The starting design was an antibody Fv directed at Gp62.

Target: MSQFPERLKYLRKENLLTQKEIANLLNIQRVTYSHYETGRSQPSIDTLILLSNIFDCSIDYLVGISDNKKKV

Starting Fv: VH: QVQLVQSGAEVKKPGASVKVSCKASGYSFRRHMLTWVRQAPGQGLEWMGWISPRFGMTNYAQRLQGRVTMTTDTSTSTAYMELRSLRSDDTAVYYCARAGPYAKDDDYDVEQPWGQGTLVTVSS VL: DIQMTQSPSSLSASVGDRVTITCRASQSVYDDLNWYQQKPGKAPKLLISAASFLQSGVPSRFSGSGSGTDFTLTISSLQPDDFATYYCQQEVGSTTTFGQGTKLEIK

Numbering runs sequentially along each chain. Antibody residues carry VH or VL, and unprefixed residues belong to the target. All structures and binding effects here were computed, not measured, and may be mistaken.

The Fv sat on a largely helical surface. VH M33, W50, F55 and M57 covered a patch formed by E21, N24, L25 and I54, while VH R31 and Y108 rested on L16. Acidic residues of CDR-H3 paired with R12 and K13, those of CDR-L1 paired with R30, and the CDR-L3 backbone hydrogen-bonded to K20. This design was the first incumbent, the best so far against which a trial was compared.

Trial 1 made VH R31Y+D106E. VH R31 had rested on L16, and VH D106 had paired with R12 and touched T18. Computed binding barely moved. The glutamate kept the salt bridge, and the tyrosine only grazed E21. The incumbent stayed.

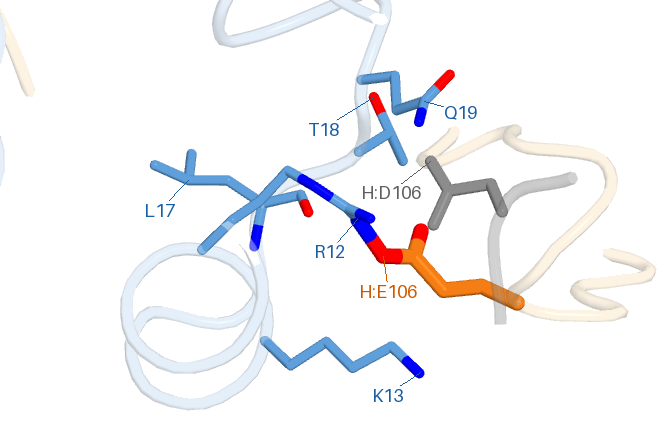
VH D106E near R12, K13 and T18, with the old side chain gray, the new one orange and target residues blue. Throughout, dashed lines are the polar contacts of just the one model drawn; the text follows the consensus of the predictions, so the two can differ.

Trial 2 tried VL D31E+V92Q, replacing a salt-bridge partner of R30 and a valine that brushed K20, Q29 and R30. It scored level with the incumbent and was not kept. The longer acid still reached R30, and the glutamine lay against Q29 without evident benefit.

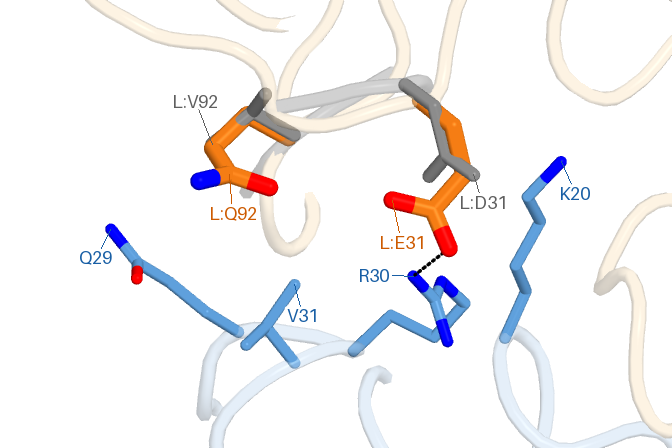
VL D31E+V92Q beside K20, Q29 and R30.

Trial 3 combined VH R31K+Y108F with VL D32R+S94E. Both VH residues had contacted L16, VL D32 had paired with R30, and VL S94 had skimmed K20, N24 and N27. The predicted loss was large, and no reliable pose emerged. An arginine facing R30 plausibly turned attraction into repulsion, although any of the four mutations could have contributed.

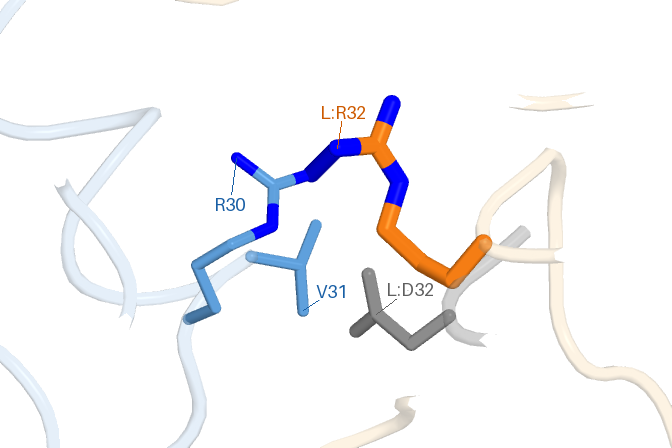
VL D32R by R30 and V31.

Trial 4 was VL G93W+S94E, at the glycine whose backbone bonded to K20 and its lightly engaged neighbor. Computed binding went down, and the Fv could not be placed with confidence. Tryptophan may have been too bulky for a loop lying so close to the target.

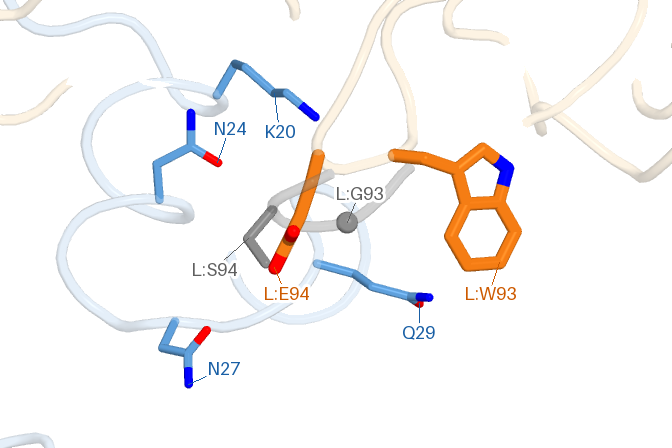
VL G93W+S94E near K20, N24 and N27.

Trial 5 changed the same pair through VL G93Y+S94G and added VH S52D+D107W. VH S52 had grazed L25, and VH D107 had paired with K13. The variant was expected to be a much weaker binder, with no dependable pose. Crowding at VL 93 or a charge beside the nonpolar L25 might explain it.

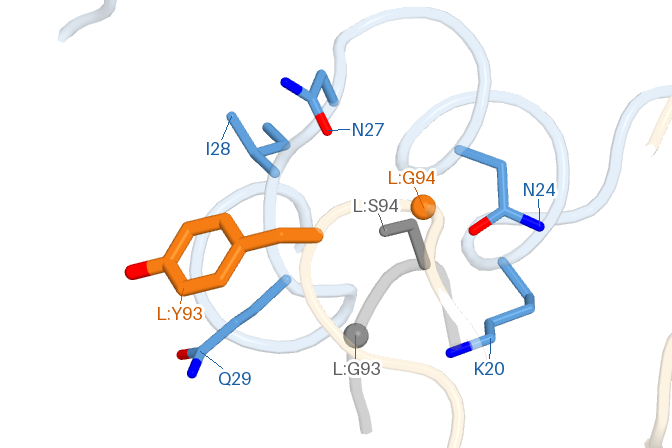
VL G93Y+S94G near K20, N24 and Q29.

In trial 6, VH D107L plus VL V92A replaced the partner of K13 and the valine near Q29. Predicted affinity was essentially unchanged, so the incumbent stood. The leucine found no stable contact, while the alanine made a main-chain hydrogen bond with R30. The K13 salt bridge was apparently dispensable, or its loss was offset.

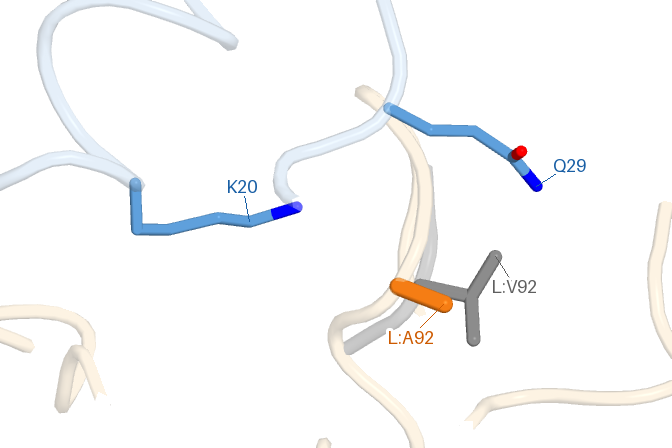
VL V92A beside K20 and Q29.

Trial 7 made only VL E91D, at a residue bonded to K20 through its backbone. It scored about the same and was set aside. The aspartate kept that bond and also leaned on K20. A main-chain interaction probably cares little about the length of the acid.

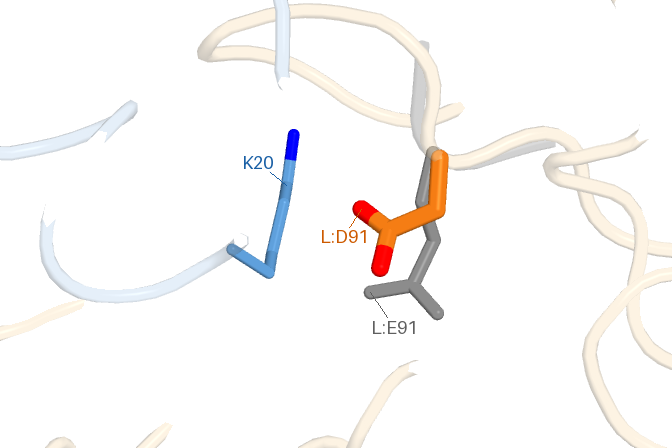
VL E91D next to K20.

Trial 8 joined VH W50T+R54S+D105R to VL G93L. VH W50 had covered N24, VH R54 had bonded to N15, VH D105 had no steady partner, and the VL G93 backbone had held K20. Computed binding fell sharply, leaving no trustworthy pose. Two contacting side chains had shrunk and VL 93 had grown, so the cause could not be narrowed down.

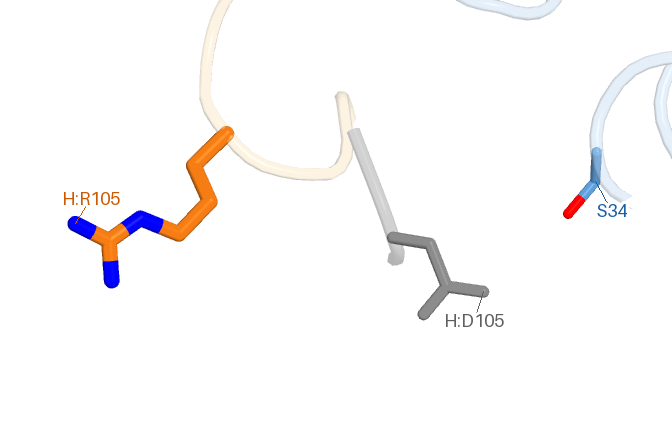
VH D105R, laid onto the earlier design's pose, with S34.

Trial 9 introduced VH M33F+D106E and VL G93T+T96S. VH M33 had lain across E21, N24 and L25, VH D106 had paired with R12, VL G93 had bonded to K20, and VL T96 had no regular contact. The result was a predicted gain, and all four mutations entered the new incumbent. The phenylalanine packed against E21 and L25, the R12 and K20 interactions survived, and VL S94 settled onto N24. A rigid ring may suit the L25 patch, though no mutation was tested alone.

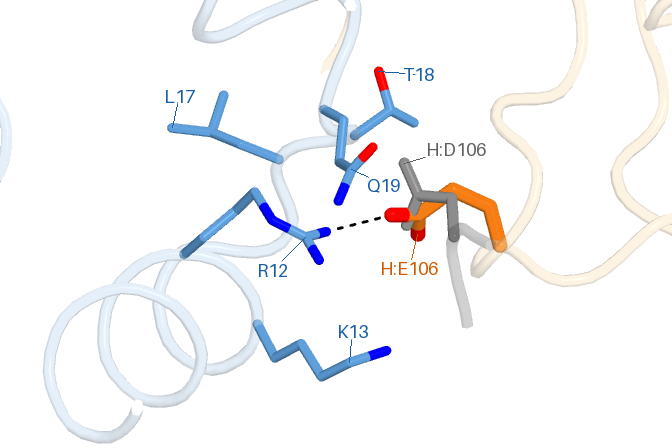
VH D106E among R12, K13, T18 and Q19.

Trial 10 placed prolines with VH F55P plus VL V92P. The phenylalanine had covered L17, L25 and I54, and the valine had touched Q29. This pair was expected to reduce affinity. VH P55 scarcely reached L25, and VH R54 lost its bond to N15. New hydrogen bonds to N15, E21 and R30 apparently did not make up for the uncovered hydrophobic patch.

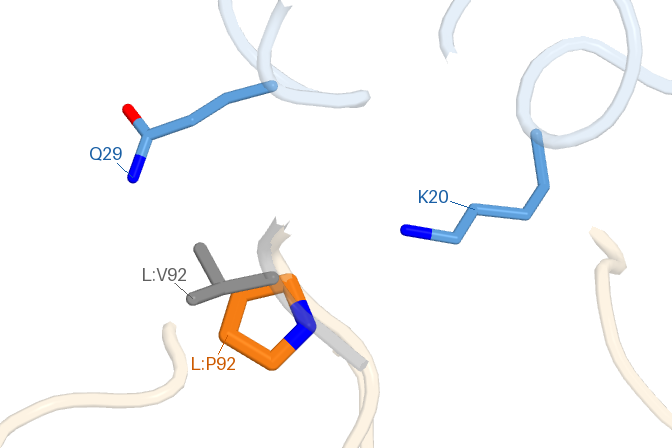
VL V92P by K20 and Q29.

Trial 11 was VH W50F+F55M+D105T+E106I. The aromatics had covered N24 and the L25 patch, VH D105 had brushed K13 and Q19, and VH E106 had paired with R12. It scored far below the incumbent, and its pose was uncertain. Less aromatic surface and the removal of two acids near a basic helix were both plausible causes.

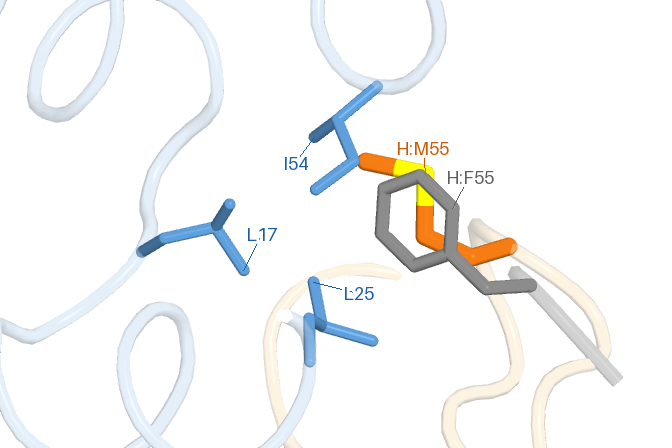
VH F55M facing L17, L25 and I54.

Trial 12 paired VH R54P with VL D31E. The arginine had bonded to both the side chain and backbone of N15, and the aspartate had paired with R30. Computed binding dropped. Neither replacement held a steady contact. Since VL D31E had been tolerated in trial 2, suspicion fell more on the proline, which cannot donate hydrogen bonds.

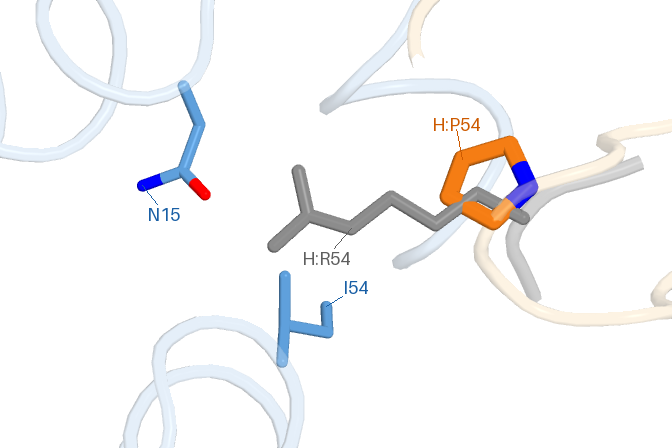
VH R54P near N15 and I54.

Trial 13 made VH H32K+D107L. The histidine had only grazed E21, and the aspartate by now had no stable partner. The variant was expected to be a stronger binder and became the incumbent. The lysine formed a salt bridge with E21, and VH F33 added contact with N24. The leucine again engaged nothing consistently, making the new charge pair the likelier, though unproven, explanation.

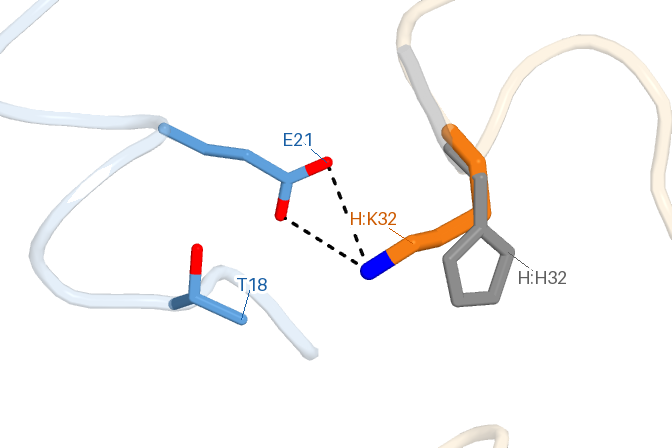
VH H32K beside T18 and E21.

Trial 14 tested VH F33K+Y108R, exchanging the ring over E21, N24 and L25 and the ring on L16. A large predicted loss followed, and the pose shifted. The lysine bonded to N24, the arginine found no lasting partner, and the R12 salt bridge disappeared. Charged side chains were probably poor covers for the two target leucines.

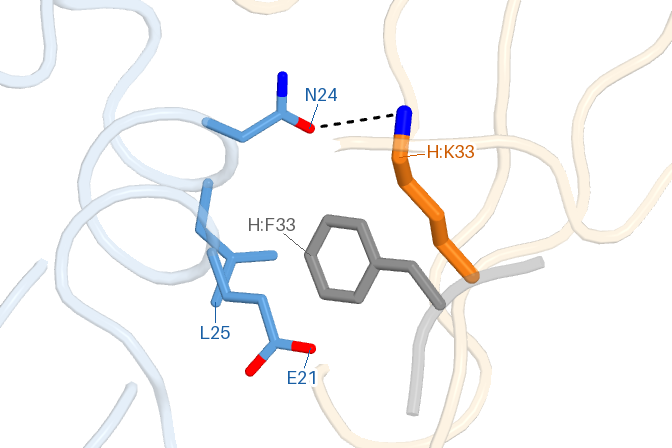
VH F33K against E21, N24 and L25.

Trial 15 was VH F33Y+S52T+F55W+E106L. The first three positions had bordered L25, and VH E106 had engaged R12, T18 and Q19. Computed binding went down steeply. The tryptophan still covered L25 and I54 and the threonine still grazed L25, but the tyrosine retained only E21 and the leucine made no steady contact. Crowding around L25 or the missing acid could have been responsible.

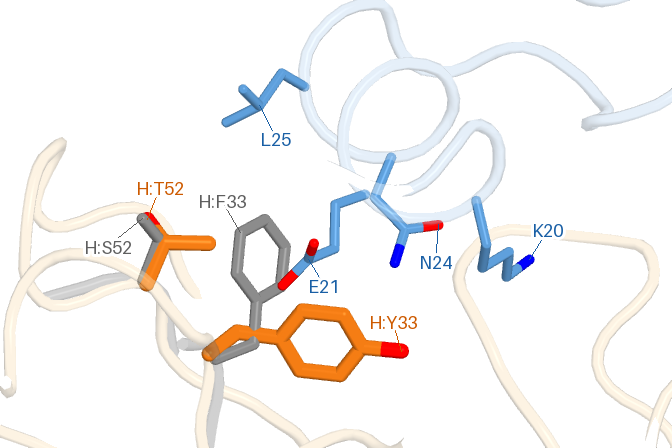
VH F33Y+S52T around E21, N24 and L25.

Trial 16 combined VH Y108W with VL Y30H+D32Y+T93A, whose original residues had contacted L16, V31, R30 and K20, respectively. It was expected to reduce affinity greatly. Packing on L16 and V31 persisted, but VL D31 and the new VL Y32 left R30 without either salt bridge, and VL A93 lacked the bond to K20. These polar losses seemed the likeliest reason.

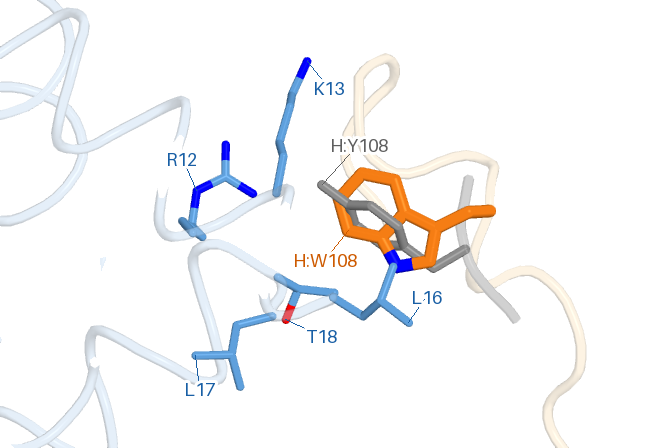
VH Y108W by L16, K13 and L17.

Trial 17 made only VH A99L, at a CDR-H3 position with no stable target contact. It scored above the incumbent and replaced it. The leucine made no steady contact either, yet VH L107 now packed on L16, VH F55 regained L17, and VH R54 bonded to the N15 backbone, while VH E106 let go of R12. The effect was presumably indirect, perhaps through a reshaped or better supported CDR-H3.

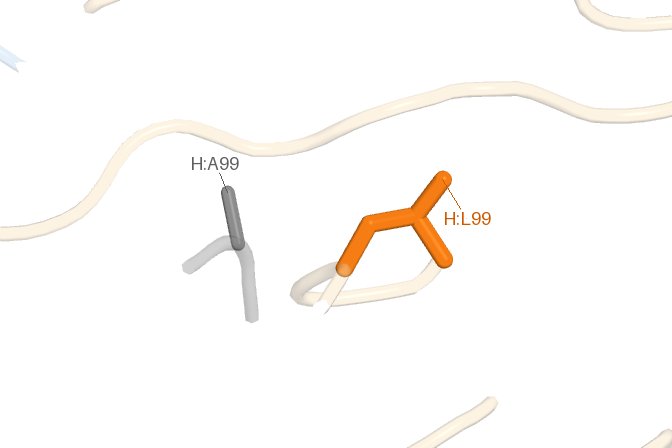
VH A99L, with no target residue close enough to be drawn.

Trial 18 joined VH F55L+Y102W to VL D32E+S94N. VH F55 had covered the hydrophobic patch, VH Y102 and VL D32 had held R30, and VL S94 had touched N24 and bonded to N27. The predicted loss was large, and no convincing pose was found. Each substitution looked conservative, but together they may have spoiled a close fit.

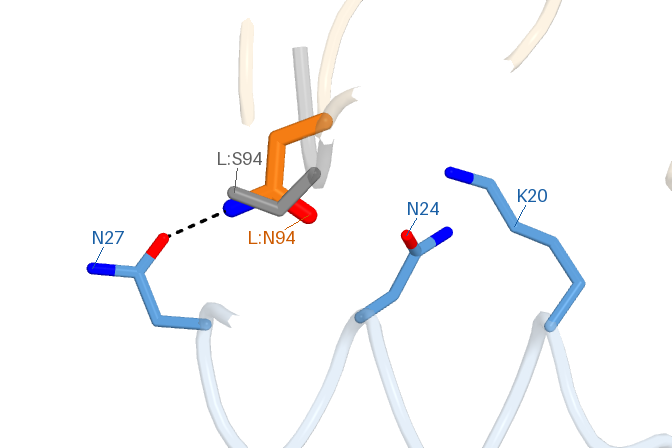
VL S94N near K20, N24 and N27.

The best design was the trial 17 variant, carrying VH H32K+M33F+A99L+D106E+D107L and VL G93T+T96S. It was expected to be a much stronger binder than the start, and its interface was modelled with confidence.

Final Fv: VH: QVQLVQSGAEVKKPGASVKVSCKASGYSFRRKFLTWVRQAPGQGLEWMGWISPRFGMTNYAQRLQGRVTMTTDTSTSTAYMELRSLRSDDTAVYYCARLGPYAKDELYDVEQPWGQGTLVTVSS VL: DIQMTQSPSSLSASVGDRVTITCRASQSVYDDLNWYQQKPGKAPKLLISAASFLQSGVPSRFSGSGSGTDFTLTISSLQPDDFATYYCQQEVTSTSTFGQGTKLEIK

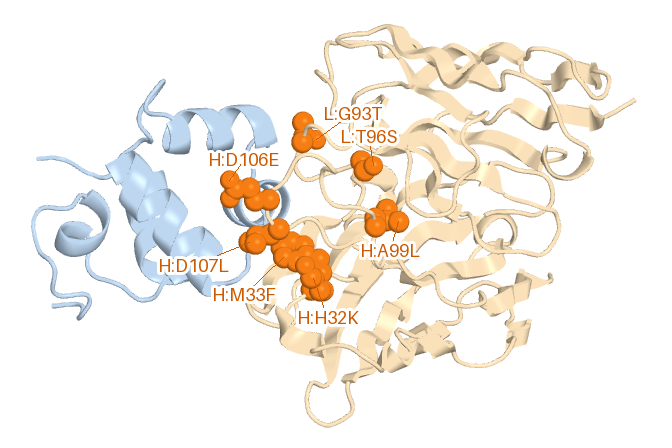
The final complex, with the target pale blue, the Fv pale orange and side chains that differ from the start as orange spheres.

The predictions favored hydrophobic cover for L17, L25 and I54, supplied by phenylalanines at VH 33 and 55 with VH M57, and a tryptophan at VH 50 over N24. They favored acids facing the basic residues: in the final model VL D31 and D32 paired with R30, VH D105 with R12, and VH E106 with K9 and K13. VH R54 and Y102 hydrogen-bonded to N15 and R30, while a compact CDR-L3 held K20 through the backbone of VL 91 and 93. Leucine at VH 99 helped without a steady contact of its own, and leucine at VH 107 came to rest on L16. Lysine at VH 32 accompanied a predicted gain, although its E21 salt bridge was not among the final contacts.

Variants with bulky residues at VL 93, prolines in CDR-H2, charges in place of the aromatics over L16 and L25, or no acid at VL 32 or VH 106 all lost predicted affinity. Those mutations always came with others, so they marked choices to be wary of rather than isolated causes.